Nanobody design against a lysozyme inhibitor LprI domain protein

The surface covered by this nanobody consisted of helices and an adjoining loop and short strand near the end of the target chain, with aromatic and aliphatic side chains lying among charged ones. The target was a lysozyme inhibitor LprI N-terminal domain-containing protein from Pseudomonadaceae, possibly a single domain of it. All structures and outcomes here were computed predictions, and none was measured.

Target sequence: MLIHRLLPDTGRPVMTVIGMALLLLAGCGERPSPEVEWYVNNPKELSKALHICHHKPFRLSEQACANAKTAQLKAATIRIEALKARDRKAAEQTPESQRTVAWYKQYKYALRDKLESCREKSEGWGEANQHSCLMAIQAERQLFIEGGTIYYR

Starting nanobody: QVKLEESGGGSVQAGGSLRLSCAASGHTSSDYIMGWFRQVPGKEREGVARIKSDGSSIWYADSVRDRFTISQDNAKNTVYLQMNSLKLEDTAIYYCTLADLGPTRRIPTPLVWGQGTQVTVSS

Predicted complex (target, then binder):
């Protein structure tokens, strides 16, 4: 009943042939679009797909472009959350009295959080005992002048 | 006190154009940098473009480079953002910002923010 005699590409057993046949039947008529998770895990292919969807419409299915755009957002979210976690850990390890302008320019999500805290606690930003607020303000100004990335809520 | 007033937002179809304006008043320095940030609801603000008042520096985010142009009229302390070839992903609240680069005492001057203007791009 089970047939090993149908050798696909590597001499796989009948289970492999049946599995391949099921995939072919499921894809008959149209090639399946790559899933969102596949694009998230294959950044070079995601980049190619996004380029095609933007510059060469109709070279990919509508579903492939939708999946690529969703994957782009998901990949960006994953990266942002990783940066937030890194910055939170750095803030836990670095007392506010030891944070420098360079530190806040490096840890931009910690910078964002500190700037918000300083604004909430001080009308006019004038609190003399706020070393980390002065460093954060200087970092914001330097990033703004230099064209660096600045995050805000 | 420096105040920023934005204008020029609105709705436009994809591929269209808009021009944002931001007038600064009340600041005490001729040495400043102005720019634009944008925010999609539920996301963080991102920088769009910045221009230094002496014309020595202009910066654009990669997502808008070659489509958006920042310019200024220093006689009016006003910056403009010309937005061409607008895309759906350009839909956001656009905030004008200013850094006064003039002499400060010991405490550096924080950035000044406008109230924001809505830009909506539809298909």
């Amino acid at each position: 009943m089970l047939i090993h005699r149908l050798l696909p590409d590597t001499g796989r057993p009948v289970m492999t042939v049946i599995g391949m046949a099921l995939l072919l039947l499921a894809g008959c008529g149209e090639r399946p679009s790559p899933e969102v998770e596949w694009y998230v895990n294959n950044p070079k292919e995601l980049s190619k797909a996004l380029h095609i969807c933007h510059h060469k419409p109709f070279r990919l299915s509508e579903q492939a472009c939708a999946n690529a755009k969703t994957a782009q957002l998901k990949a960006a979210t994953i990266r942002i959350e990783a940066l937030k976690a890194r910055d939170r850990k750095a803030a836990e390890q670095t007392p506010e009295s030891q944070r420098t302008v360079a530190w806040y320019k490096q840890y931009k999500y910690a910078l964002r959080d500190k700037l918000e805290s300083c604004r909430e606690k001080s009308e006019g930003w004038g609190e003399a005992n706020q070393h980390s607020c002065l460093m954060a303000i200087q970092a914001e100004r330097q990033l703004f002048i230099e064209g660096g990335t600045i995050y805000y809520r | 006190q420096v105040k920023l007033e934005e204008s020029g937002g609105g709705s436009v179809q994809a591929g269209g154009s808009l021009r944002l304006s931001c007038a600064a008043s009340g600041h005490t320095s001729s040495d400043y940098i102005m720019g634009w940030f944008r925010q999609v609801p539920g996301k963080e603000r991102e920088g769009v473009a910045r221009i230094k008042s002496d014309g020595s520096s202009i910066w654009y985010a990669d997502s808008v480079r070659d489509r958006f142009t920042i310019s200024q009229d220093n006689a009016k302390n006003t910056v403009y953002l010309q937005m061409n070839s607008l895309k759906l992903e350009d839909t956001a609240i656009y905030y004008c910002t200013l850094a006064d680069l003039g002499p400060t005492r010991r405490i550096p001057t924080p950035l000044v923010w406008g109230q924001g203007t809505q830009v909506t791009v539809s298909s």

Numbering runs sequentially along each chain, not by an antibody scheme. At the start, binder Ile33, Phe37, Thr97, Ala99 and Leu111 surrounded target Phe144, while the backbone of the binder's CDR3 loop hydrogen-bonded to target Arg141. Each variant was built from, and compared with, the best design so far, called the parent sequence.

Replacing binder Ala99 with Leu in CDR3 made the modelled interface deteriorate. Alanine had rested against target Phe144, and with leucine the nanobody could not be placed reliably. The larger side chain may have crowded its neighbours in this particular sequence.

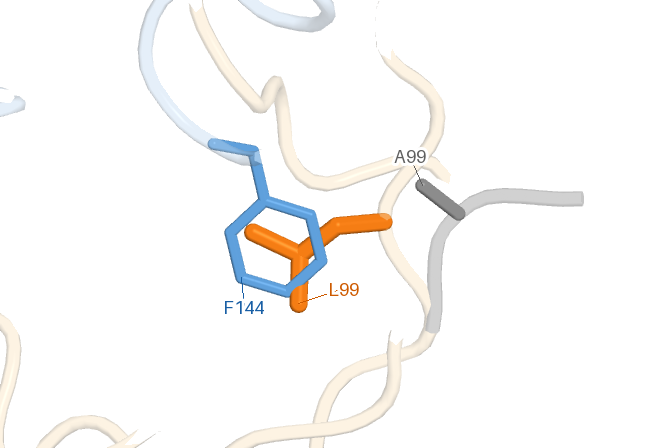
Binder Ala99 to Leu is overlaid on the parent pose beside target Phe144, with the old side chain gray, the new one orange and the target blue. Each close-up shows one of several predicted models, with close polar atoms joined by dashes; the discussion ignores those that don't recur across predictions.

With Arg50 to Met in the binder's CDR2, the modelled interface deteriorated. Arginine had only grazed target Phe144, yet the variant had no dependable binding arrangement. Methionine keeps a long side chain but gives up the charge and hydrogen-bond donors, which may have mattered.

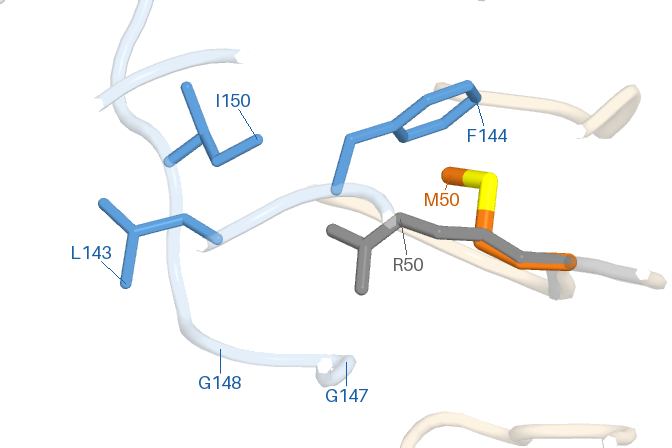
Binder Arg50 to Met is overlaid on the parent pose near target Leu143, Phe144, Gly147, Gly148 and Ile150.

The next variant combined binder Ile33 to Tyr, Met34 to Glu and Ala99 to Leu, and the modelled interface deteriorated. Ile33 had lain against target Phe144 and Ile145, Ala99 had met Phe144, and Met34 had brushed it. Added bulk and charge near this hydrophobic patch may explain why no trustworthy complex emerged.

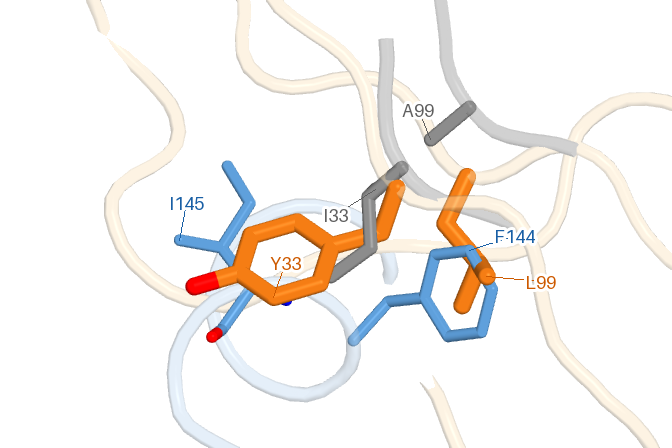
Binder Ile33 to Tyr and Ala99 to Leu are superimposed on the parent pose with target Phe144 and Ile145.

Gly35 to Met, in the binder's CDR1, caused the modelled interface to deteriorate. Glycine had sat just within reach of target Phe144, and the variant's placement was uncertain. There may have been little room for a long side chain here.

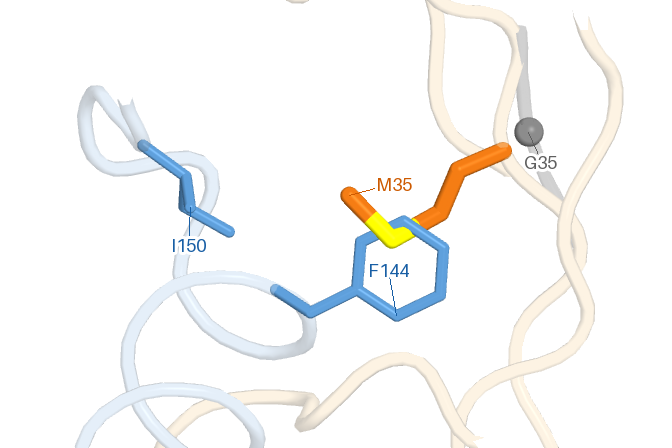
Binder Gly35 to Met is laid onto the parent pose beside target Phe144 and Ile150.

When binder Arg50 to Val, Ile107 to Leu and Leu111 to Ile were made together, the modelled interface deteriorated. Ile107 had contacted target Leu134, and Leu111 had spanned target Glu140, Arg141 and Phe144. Those two replacements changed only side-chain branching, whereas valine removed a charge, but without a reliable structure their effects could not be separated.

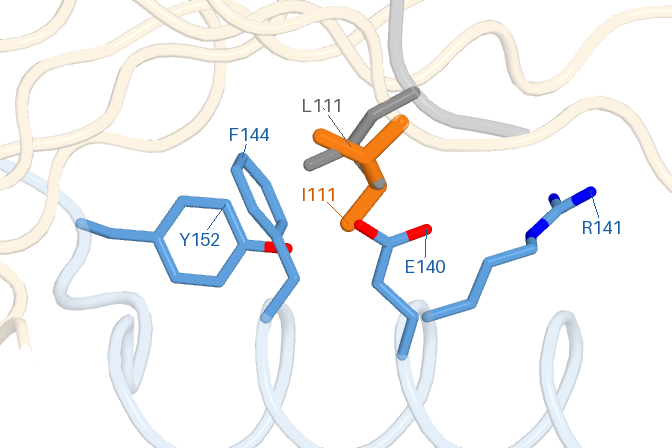
Binder Leu111 to Ile is shown with target Glu140, Arg141, Phe144 and Tyr152.

Binder Lys52 to Arg, Ala99 to Gly and Thr104 to Gly together also led the modelled interface to deteriorate. Of the original residues, only Ala99 had steadily touched the target, at Phe144. The variant found no convincing position, perhaps because the glycines removed that contact and made CDR3 more flexible.

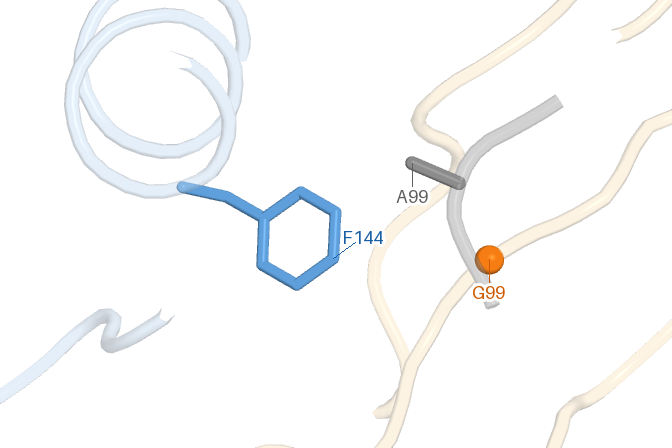
Binder Ala99 to Gly is shown beside target Phe144.

Combining binder Ser57 to Asp, Asp100 to Trp and Ile107 to Asn left the modelled interface about level with the parent's. Position 57 still had no steady partner. Trp100 kept the hydrogen bond to target Arg141, consistent with a bond made through the backbone. Asn107 only skimmed target Asn129 and Leu134, where isoleucine had leaned on Leu134, and binder Thr109 lost its backbone bond to target Arg141. The starting design remained the parent sequence.

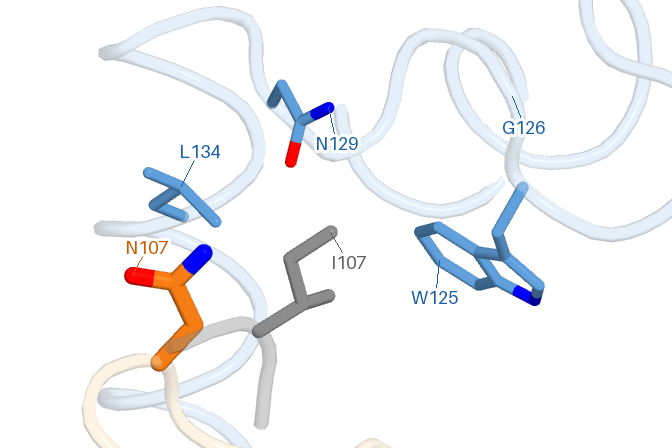
Binder Ile107 to Asn is shown with target Trp125, Gly126, Asn129 and Leu134.

Made alone, Lys52 to Arg in the binder's CDR2 improved the modelled interface. Neither residue held a steady target contact, and binder Phe37 lost its contact with target Ile150, so the contacts did not explain the gain. Arg52 was carried forward in the new parent sequence.

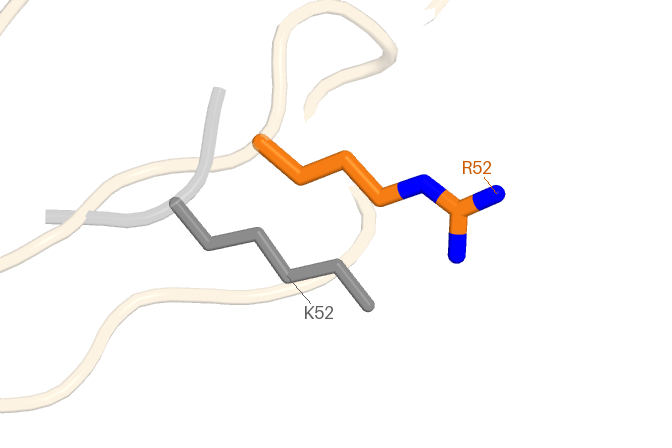
Binder Lys52 to Arg is shown with no target residue near enough to draw.

Binder Arg50 to Lys, Leu101 to Lys and Leu111 to Asp came next, and the modelled interface deteriorated sharply. In the parent, Arg50 lay against target Phe144 and Gly147, Leu101 against target Ile145, and Leu111 against target Glu140, Arg141 and Phe144. The variant could not be positioned with confidence. Burying charges in place of two leucines was plausibly costly, especially with aspartate near target Glu140.

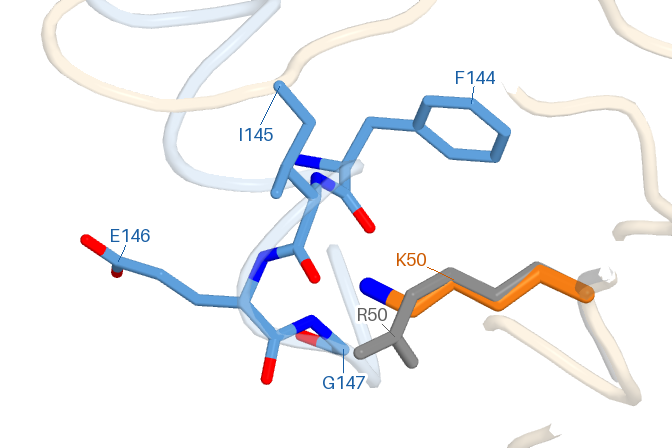
Binder Arg50 to Lys is overlaid on the parent pose near target Phe144, Ile145, Glu146 and Gly147.

The single binder replacement Arg50 to Trp produced a large deterioration in the modelled interface. Arginine's contacts with target Phe144 and Gly147 gave way to an uncertain arrangement. A broad, rigid ring was probably a poor substitute for a flexible, charged side chain beside this target loop.

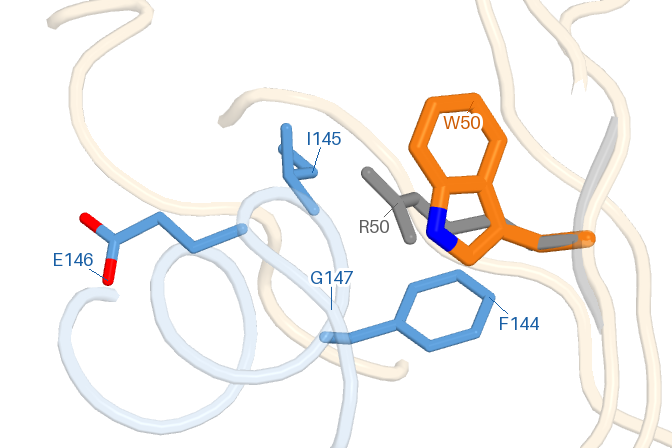
Binder Arg50 to Trp is superimposed on the parent pose with target Phe144, Ile145, Glu146 and Gly147.

After Ile107 to Val, Pro110 to Gly and Leu111 to Pro, all in the binder's CDR3, the modelled interface deteriorated greatly. Ile107 had been marginal at target Leu134, but Pro110 had rested on target Trp125 and Ile137, and Leu111 on target Glu140, Arg141 and Phe144. No reliable complex was predicted. Removing one proline and adding another next door may have reshaped the loop.

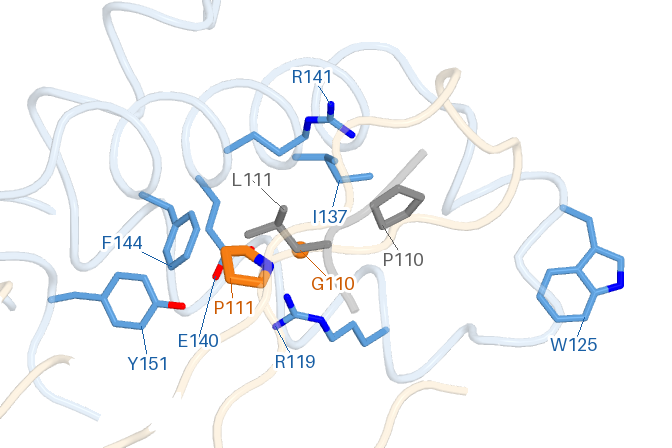
Binder Leu111 to Pro and Pro110 to Gly are shown near target Trp125, Ile137, Glu140, Arg141 and Phe144.

With binder Ser57 to Arg, Ala99 to Leu and Leu111 to Pro, the modelled interface improved greatly. Leu99 reached target Arg141 as well as Phe144, while Pro111 kept target Glu140 and Phe144 but released Arg141. Arg57 made glancing contact with target Ile145 and Glu146. The binder's framework also engaged more: Phe37 regained target Ile150, Glu44 met target Tyr109, and Glu46 met target Tyr151.

Leu99 and Pro111 had each appeared in poorer variants, so context evidently mattered. One possibility is that the compact proline made room for leucine around target Phe144, with binder Pro110 still bracing the loop. No replacement could be credited alone, and all three joined Arg52 in the parent sequence.

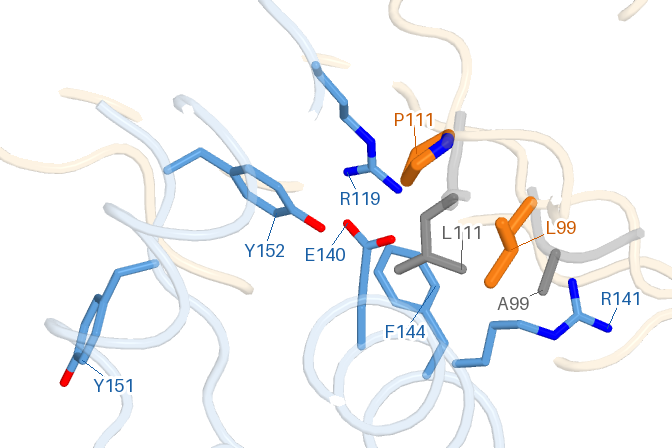
Binder Leu111 to Pro and Ala99 to Leu are shown with target Arg119, Glu140, Arg141, Phe144, Tyr151 and Tyr152.

A variant carrying binder Arg50 to Ile, Leu101 to Tyr and Pro110 to Arg saw the modelled interface deteriorate. Ile50 still touched target Phe144 but lacked arginine's hydrogen bonds to the backbone of target Leu143 and Gly148. Tyr101 retained target Ile145, and binder Arg57 settled against target Glu146, while Arg110 brought a positive charge close to target Arg119. The lost bonds and the repulsion were both plausible costs.

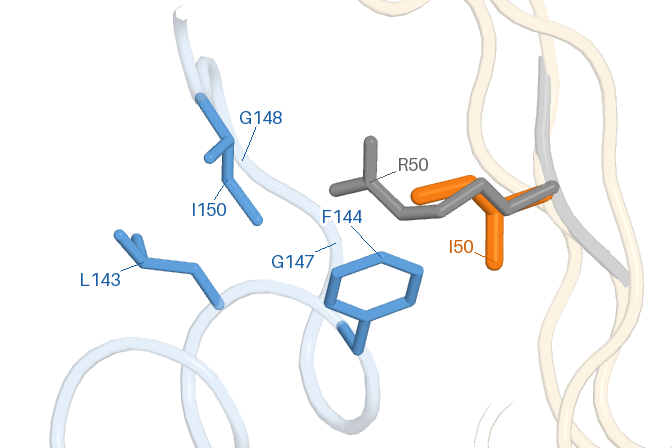
Binder Arg50 to Ile is shown with target Leu143, Phe144, Gly147, Gly148 and Ile150.

Binder Leu101 to Phe, Pro110 to Tyr and Pro111 to Ala together made the modelled interface deteriorate. Phe101 added target Arg141 to its Ile145 contact, and Tyr110 extended beyond target Arg119 to Leu115, Cys118 and Ile137, but Ala111 lost target Glu140. Among other shifts, binder Arg50 traded its bond to target Leu143 for one to Gly147, and binder Glu46 and Trp59 lost target Tyr151 and Gly148, respectively. The wider aromatic contacts may not have compensated for losing both loop-stiffening prolines.

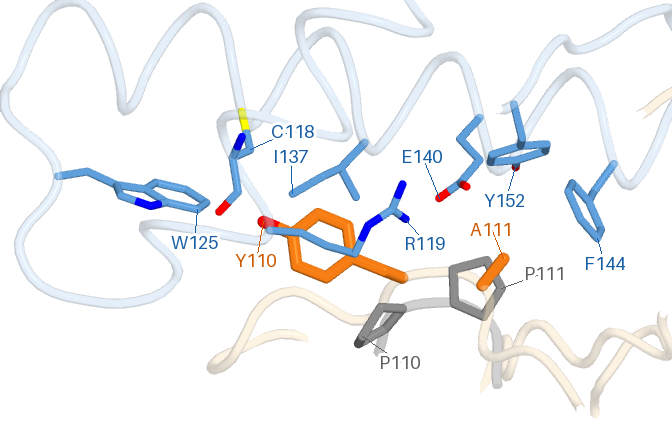
Binder Pro110 to Tyr and Pro111 to Ala are shown near target Cys118, Arg119, Ile137, Glu140 and Phe144.

On combining binder Thr97 to Leu, Leu99 to Ile and Pro110 to Arg, the modelled interface deteriorated. Leu97 and Ile99 both stayed on target Phe144, but Ile99 no longer reached target Arg141. Arg110 hydrogen-bonded to the backbone of target Arg119 while sitting near its like charge. Binder Trp59 gained a bond to the backbone of target Gly147, whereas binder Phe37 and Glu46 parted from target Ile150 and Tyr151. The new bonds apparently did not offset the lost packing and the repulsion.

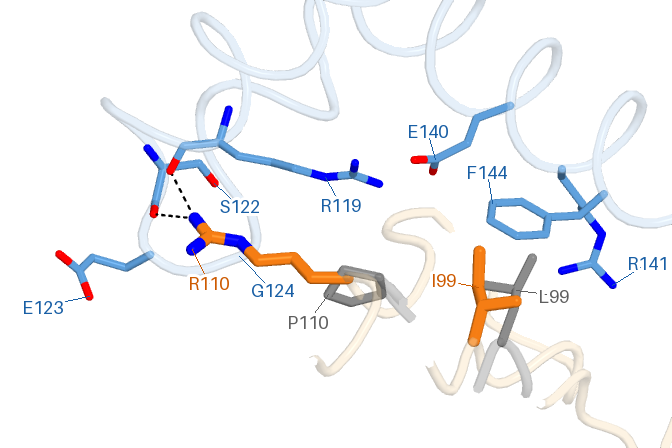
Binder Pro110 to Arg and Leu99 to Ile are shown near target Arg119, Glu140, Arg141 and Phe144.

The best design overall carried Lys52 to Arg, Ser57 to Arg, Ala99 to Leu and Leu111 to Pro. Its modelled interface was greatly improved over the start and was predicted with confidence.

Final nanobody: QVKLEESGGGSVQAGGSLRLSCAASGHTSSDYIMGWFRQVPGKEREGVARIRSDGSRIWYADSVRDRFTISQDNAKNTVYLQMNSLKLEDTAIYYCTLLDLGPTRRIPTPPVWGQGTQVTVSS

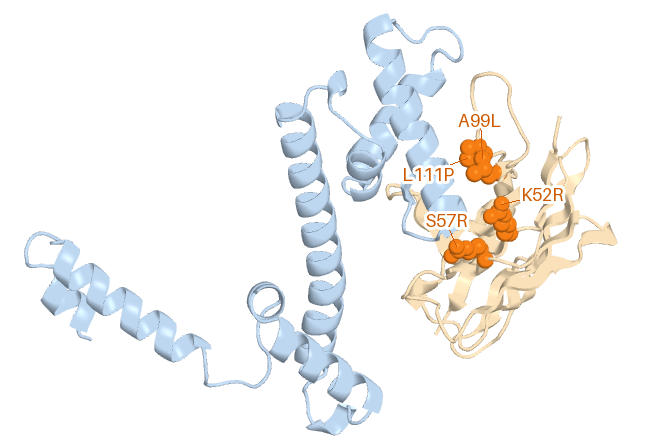
The whole final complex is shown with the target pale blue, the binder pale orange and the side chains that differ from the start as orange spheres.

Against this target, the predictions favored a close, largely hydrophobic enclosure of target Phe144 by binder Ile33, Phe37, Thr97, Leu99 and Pro111, with binder Leu101 covering target Ile145. They favored arginine at binder position 50, where it could hydrogen-bond to the target backbone, and every variant that replaced it fared worse. Arginine was also preferred to lysine at binder position 52, for no evident contact reason. Target Arg141 was held by binder Leu99, Pro108 and the backbone of Asp100. The framework shared the interface, with binder Glu44 forming salt bridges to target Lys84 and Arg112, and binder Arg45, Glu46 and Trp113 lining the target strand at Tyr151 and Tyr152.

The predictions disfavored methionine in place of binder Gly35. Less certainly, since these came in combinations, they disfavored new charges in the hydrophobic patch, glycines in CDR3, and replacing binder Pro110, including with a positive charge facing target Arg119. Binder Leu99 and Pro111 were favored only in a design that held both, which suggests choosing the side chains around target Phe144 as a set.